# Fitting a nanobody to a DUF4625 domain-containing protein

Let's begin with a histidine. It sits on a strand of our target, a DUF4625 domain-containing protein from Bacteroidales, in a site made of strands, loops and a stretch of helix. Facing it is a nanobody of 118 residues.

Here is the target: MKQIIYILFMFFAFIACDDTKVGYLEVDEVSYDPNTMIVQKNPDEEEEADRIERKYPWVSSPIQGILGTYPIHYKIAGVHTSDGDVESFYNEVQLRGDSCFEVPFENSIKEGTYYIDVNIYNQGYSLVRDSLFIIVVE

And here is the starting binder: EVQLVESGGGLVQPGGSLRLSCAASGFTLRYYEMSWVRQAPGKGLEWIGRILYGDITEYNPSLQSLVTISRDNSKNTLYLQMNSLRAEDTATYYCARTDGYGYGMSYWGQGTTVTVSS

A model of the two together, with the target as the first chain:
């Protein structure tokens, strides 16, 4: 009994000494609003006239609802699609440091619906939100 | 065609280490979420962990201290490193590619068997 308790204490002490976390990160309530961006291969000439004239990229709103210790970073953790092409997505789609997704006006992304997983991280924490943003290429 | 082939299984003593390989063909491994899953004799499937784009990894919390998932994109090969192996780690180990909406595992290897015994 005493030897078992002593071994457990040594084991806990060894594990505790290896792990120090700094700060906090809460991403359960994060979202994009809107959470879907439509990328048009043939943009509507009336509604998208400025984009067509100036070749503006498609740019999402930034992520909302993050609580955490700065600096906070963002990267694509994955993309899933049943009707698109994953490689064409990764060749063209950018997740910026300000959390906005950006797609060039002229792009080679295969038409389809792309569900994007996002890694949100800081010094002490790294968390992945599955299907946090959706890009529909039409 | 998409193909996954696991290798590196075998007999190992308790406390030992083993690295399993999953050779991928028909797709570029680095773009896809890949998982390791195991099935002990007479038991259900147990998810071990996954590797995401940019080499982000997530693990089953009960196995987190025992396993490491990595990949070598130049060889199109996924790895599972297992340490401090115990008898309960005896299982057939599978790699799988996650596809489509809902994150279903659509492509599986044939599995490689690990036996932990003295």
């Amino acid at each position: 009994m005493k030897q078992i308790i002593y071994i457990l204490f040594m084991f806990f002490a060894f594990i505790a000494c290896d792990d120090t976390k700094v700060g906090y990160l809460e991403v359960d309530e994060v979202s994009y609003d809107p959470n879907t961006m439509i990328v048009q291969k043939n943009p509507d000439e009336e509604e998208e006239a400025d984009r067509i004239e100036r070749k503006y990229p498609w740019v999402s709103s930034p992520i909302q609802g993050i609580l955490g210790t700065y600096p906070i970073h963002y990267k694509i953790a994955g993309v899933h699609t049943s009707d698109g092409d994953v490689e064409s997505f990764y060749n063209e789609v950018q997740l910026r440091g300000d959390s906005c997704f950006e797609v060039p006006f002229e792009n080679s992304i295969k038409e389809g619906t792309y569900y994007i997983d996002v890694n949100i991280y800081n010094q002490g924490y790294s968390l992945v939100r599955d299907s946090l943003f959706i890009i529909v290429v039409e | 065609e998409v193909q996954l082939v696991e290798s590196g299984g075998g007999l190992v003593q308790p406390g030992g280490s083993l690295r399993l390989s999953c050779a991928a063909s028909g797709f570029t491994l680095r773009y896809y979420e890949m998982s390791w899953v195991r099935q002990a004799p007479g038991k259900g499937l147990e998810w071990i962990g996954r590797i995401l784009y940019g080499d982000i990894t997530e693990y089953n919390p009960s196995l987190q201290s025992l396993v490491t998932i990595s990949r070598d994109n130049s060889k199109n090969t996924l790895y599972l490193q297992m340490n401090s192996l115990r008898a309960e780690d005896t299982a057939t180990y599978y790699c799988a590619r996650t596809d489509g909406y809902g994150y279903g595992m659509s492509y599986w290897g044939q599995g490689t068997t690990v036996t932990v015994s003295s």

Every structure and outcome here is computed, and none has been tested at the bench. Numbering runs sequentially along each chain, with no antibody scheme. Each mutant is made from, and compared with, the best design so far, which I call the reference.

## CDR2 and the target's strands

We start with G54N, which is predicted to undermine the interaction severely. The binder's Gly54 has no lasting contact with the target, and the asparagine mutant cannot be placed reliably, so the contacts offer no explanation.

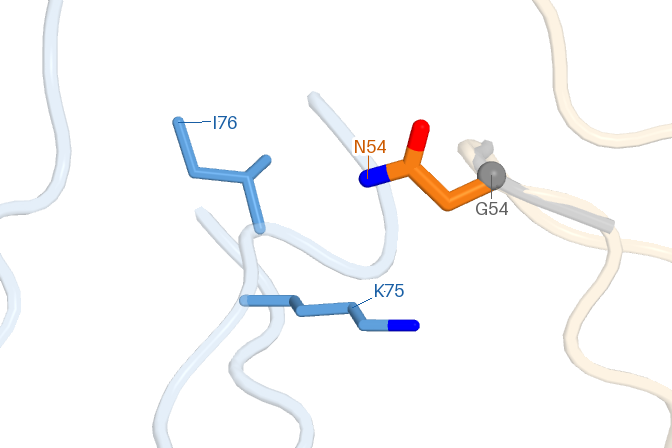
G54N near target Lys75 and Ile76, with the old residue in gray, the new one in orange and the target in blue. Throughout, dashed lines are the polar contacts of just the one model drawn; the text goes by what most predictions agree on, which may be fewer bonds.

With R50K, the binder is expected to hold the target less firmly. Its Arg50 forms a salt bridge with target Asp130, while the mutant's position is uncertain. Lysine keeps the charge, so arginine's reach and broad hydrogen-bonding tip may be what count.

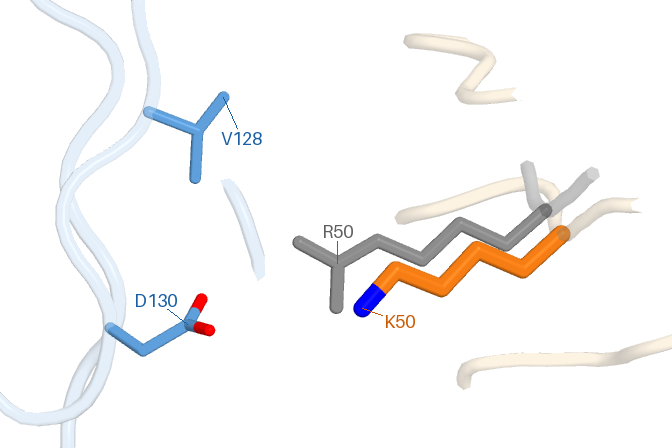
R50K beside target Val128 and Asp130.

The I56Y mutant is modelled as engaging less strongly than the reference. Binder Ile56 rests against target Lys75, Ala77 and Asn119. A tyrosine ring may be too bulky there, though we have no trustworthy mutant complex to check.

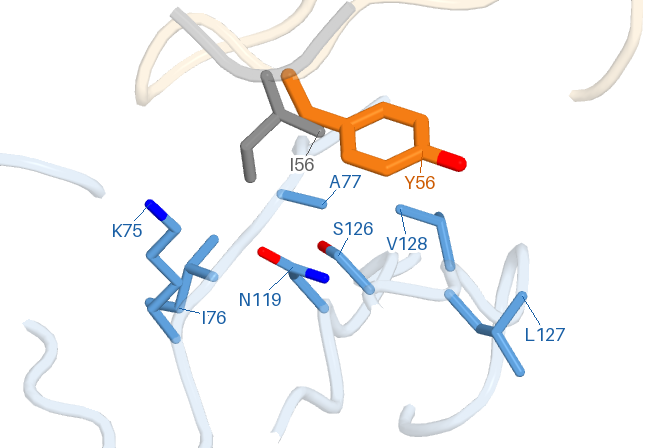
I56Y among target residues including Lys75, Ala77, Asn119 and Val128.

For E58K, the prediction is weakened binding. Binder Glu58 lies against target Val128, and the lysine mutant finds no convincing placement. That contact alone doesn't explain the cost of reversing the charge. Our reference is still the starting design.

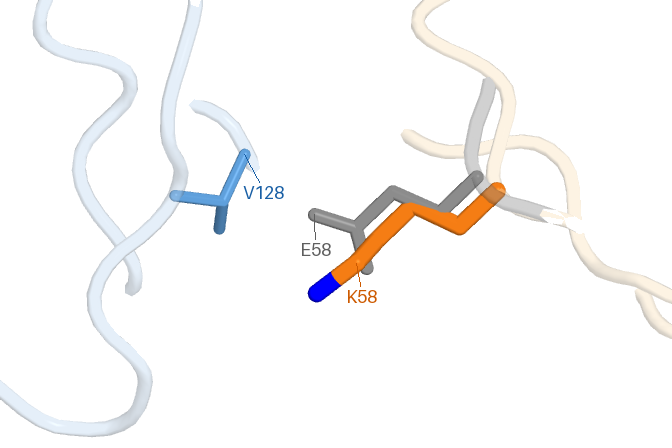
E58K next to target Val128.

## CDR3 beside the histidine

In our calculations, Y103S is predicted to strengthen binding, and it enters the reference. Binder Tyr103 lies against target His80, Asp117, Asp130 and Ser131, hydrogen bonding to Asp117 and Ser131. Serine keeps none of this, although binder Tyr101 now meets target Ser131. Perhaps removing the ring lets the loop settle better. Notice that a residue rich in contacts can still be worth replacing.

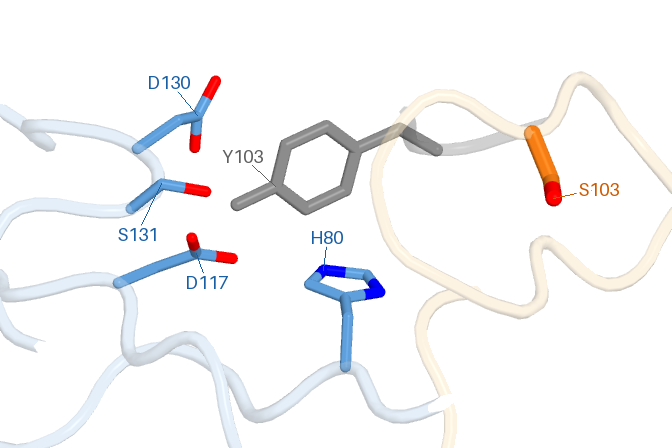
Y103S with target His80, Asp117, Asp130 and Ser131.

## The side chains facing the helix

Due to Y53Q, the modelled interaction is greatly weakened. Tyr53, in the binder's CDR2, leans on target Ala77 and on Tyr90 in the helix, and its backbone hydrogen bonds to that of Ala77. The mutant has no dependable placement. Glutamine could make the same backbone bond, so I suspect the missing ring.

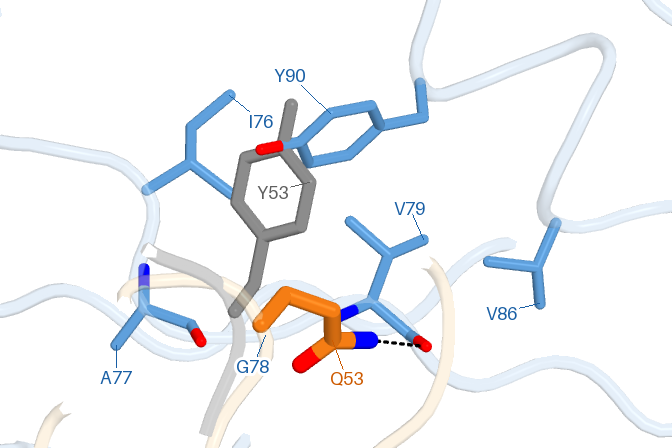
Y53Q among target residues including Ala77, Val86 and Tyr90.

With Y32V, in CDR1, the binder's predicted hold loosens. Its Tyr32 touches target Val86, whereas valine makes no lasting contact, probably because it is too short. Binder Tyr101 also loses touch with target Ser131.

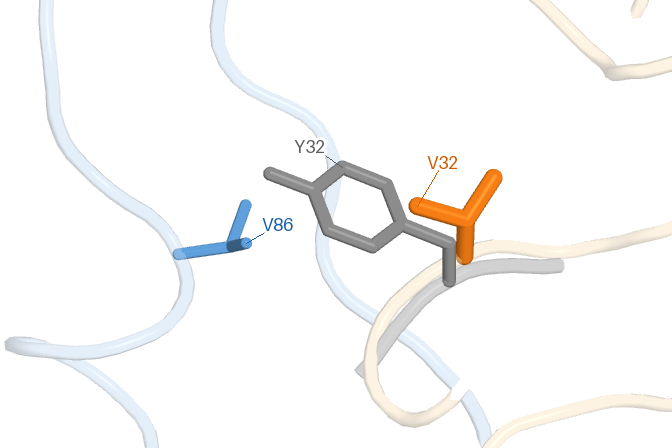
Y32V beside target Val86.

The Y31L mutant is computed to engage more strongly than the reference, and takes its place. At this CDR1 position, leucine sits against target Glu87 and Tyr90, just as tyrosine does. A smaller nonpolar side chain may fit the helix more comfortably, but the unchanged partners leave the cause open.

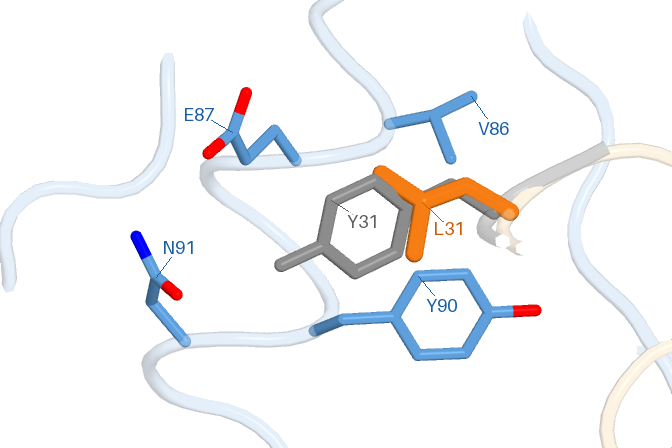
Y31L with target Val86, Glu87, Tyr90 and Asn91.

## Along CDR2 and CDR3

For G54N, now on a binder carrying Y103S+Y31L, the prediction is roughly unchanged binding, so glycine stays. Where glycine has no regular partner, asparagine touches target Ala77 and hydrogen bonds to target Asn119. Meanwhile, binder Tyr53 loses its packing against Ala77, and binder Ile56 trades target Lys75 and Ala77 for Val128. Gains and losses may cancel. Recall how costly this mutation looks in the starting design: its effect depends on the rest of the binder.

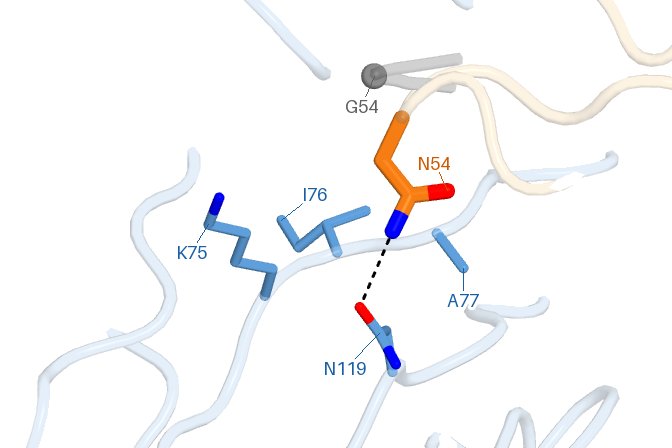
G54N with target Lys75, Ile76, Ala77 and Asn119.

Our calculations predict that G102P strengthens binding, and we carry it forward. Neither glycine nor proline at this CDR3 position stays in contact with the target. Next door, however, binder Tyr101 gains a backbone hydrogen bond to target Ser82, while binder Glu58 eases away from target Val128. Proline restricts the backbone, so it plausibly holds the loop in a shape suited to that bond.

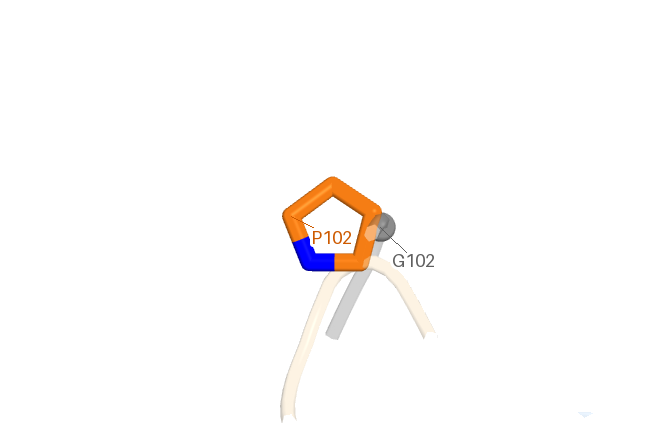
G102P, with no target residue near enough to draw.

Due to Y53L, the computed interaction is undermined. In CDR2, leucine keeps tyrosine's backbone bond to target Ala77 and its packing against Ala77 and Tyr90, and even adds target Ile76. Taken with the glutamine mutant, this suggests that a flat aromatic face matters here, beyond simple hydrophobicity.

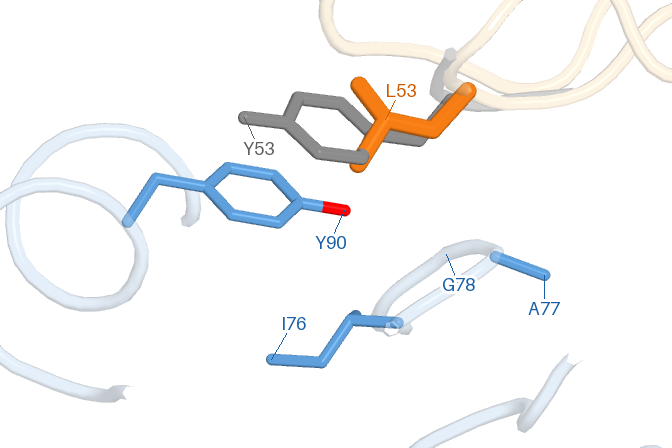
Y53L beside target Ile76, Ala77, Gly78 and Tyr90.

With G100Q, the binder is expected to hold on far less firmly. Its Gly100, in CDR3, grazes target His80, Thr81 and Ser82, while glutamine brushes only His80. Binder Glu58 returns to target Val128, but the backbone bond from binder Tyr101 to target Ser82 disappears. A side chain here may keep the loop from lying close.

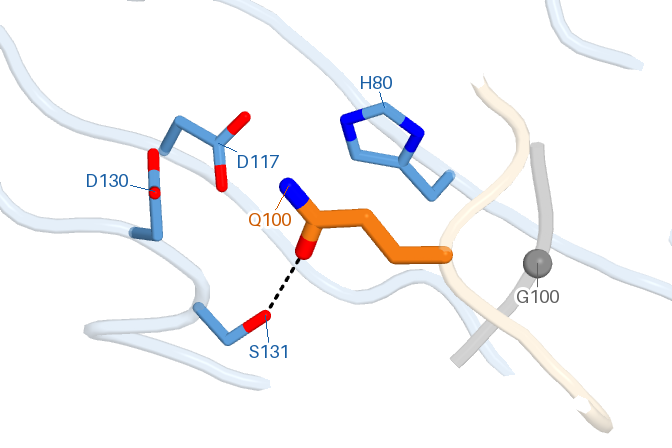
G100Q, with the old binder laid onto the new pose, near target His80, Asp117, Asp130 and Ser131.

The Y101K mutant is predicted to engage less strongly than the reference. Lysine still lies against target Tyr115, but the backbone bond to target Ser82 is lost, and again binder Glu58 regains target Val128. The ring may position this stretch of CDR3 better than a flexible, charged chain can.

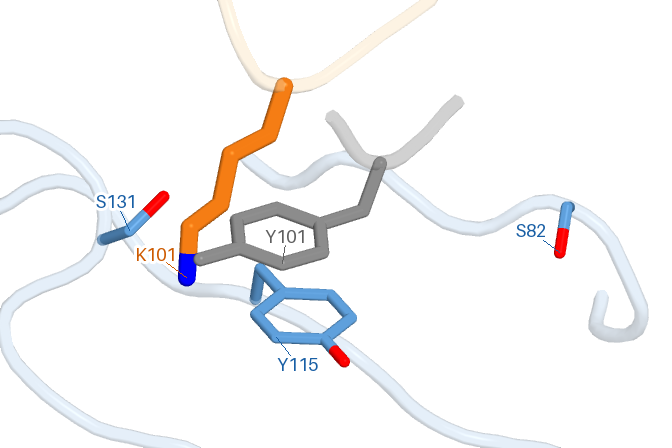
Y101K with target Ser82, Tyr115 and Ser131.

## Around the target's Val128 and Val86

For E58T, predicted binding is about level with the reference, which keeps its glutamate. By now Glu58, in the binder's CDR2, only skims target Val128, and threonine has no lasting partner, so there seems little to lose.

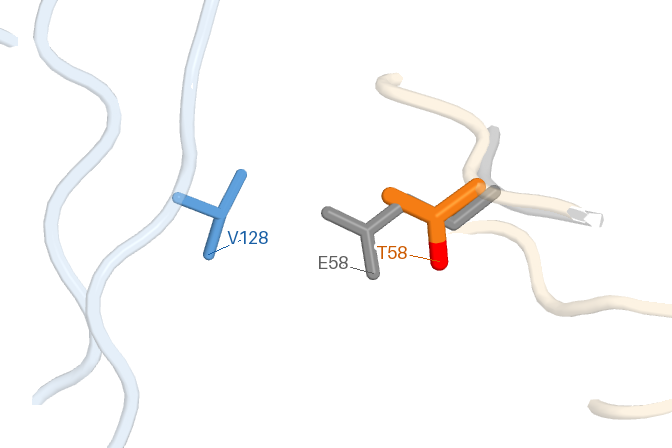
E58T next to target Val128.

In our calculations, Y32L is predicted to weaken binding. Leucine at this CDR1 position reaches target Val86, as tyrosine does and valine does not. Since both replacements fall short, reach alone seems insufficient, and the ring's shape or its hydroxyl may contribute.

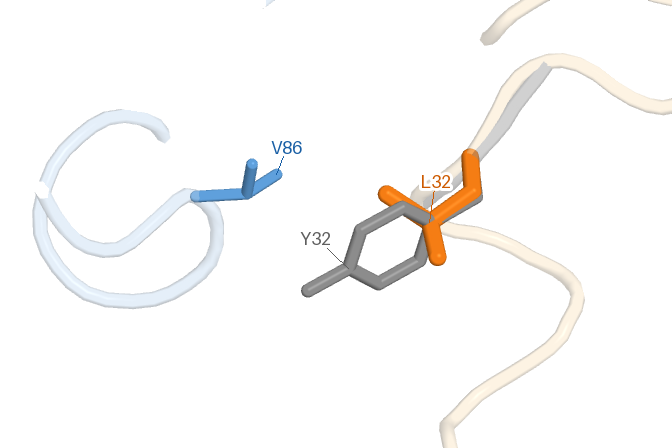
Y32L beside target Val86.

Due to L52Y, the modelled interaction is weakened. Like the CDR2 leucine it replaces, tyrosine rests on target Ala77 and Val128, and it adds a hydrogen bond to target Asp130. But binder Tyr53 loses its packing against Ala77. The larger ring may disturb its neighbour, at a cost the new bond doesn't repay.

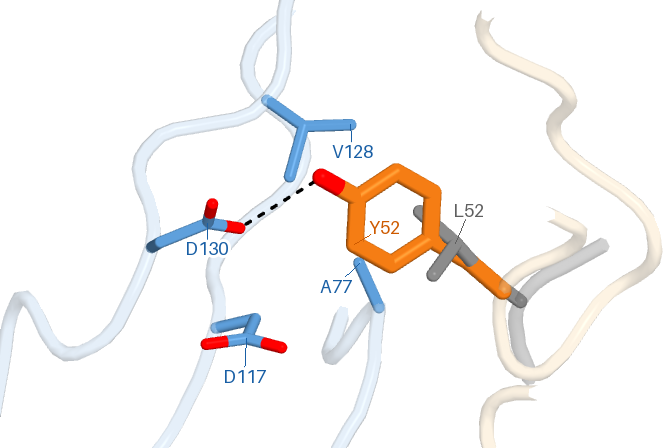
L52Y with target Ala77, Asp117, Val128 and Asp130.

## The whole interface

The best design is Y103S+Y31L+G102P. It is predicted to bind far better than the start, with moderate confidence in the modelled interface.

Here is its sequence: EVQLVESGGGLVQPGGSLRLSCAASGFTLRLYEMSWVRQAPGKGLEWIGRILYGDITEYNPSLQSLVTISRDNSKNTLYLQMNSLRAEDTATYYCARTDGYPSGMSYWGQGTTVTVSS

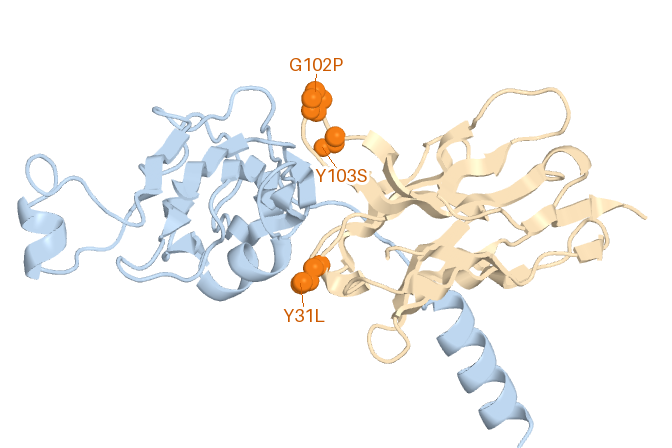
The final complex, with the target in pale blue, the binder in pale orange and the side chains from Y103S+Y31L+G102P as orange spheres.

So what does this target want? Against its helix, the predictions favor a binder with leucine at 31 and tyrosines at 32 and 53, the last also bonding through its backbone to target Ala77. Over the strands, they favor the binder's aliphatic Leu52 and Ile56, with Arg50 reaching the target's Asp130 nearby. Our histidine, target His80, is met by binder Glu33 and Thr98, whose importance no mutant tests.

In the binder's CDR3, the predictions favor glycine at 100, tyrosine at 101 against target Tyr115 and Ser82, proline at 102 and a small serine at 103. They argue against tyrosine at binder positions 52 and 56, lysine at 50, 58 and 101, glutamine at 100, and giving up the rings at 32 and 53. Above all, they seem to favor a side chain that suits its neighbours over one that merely adds contacts.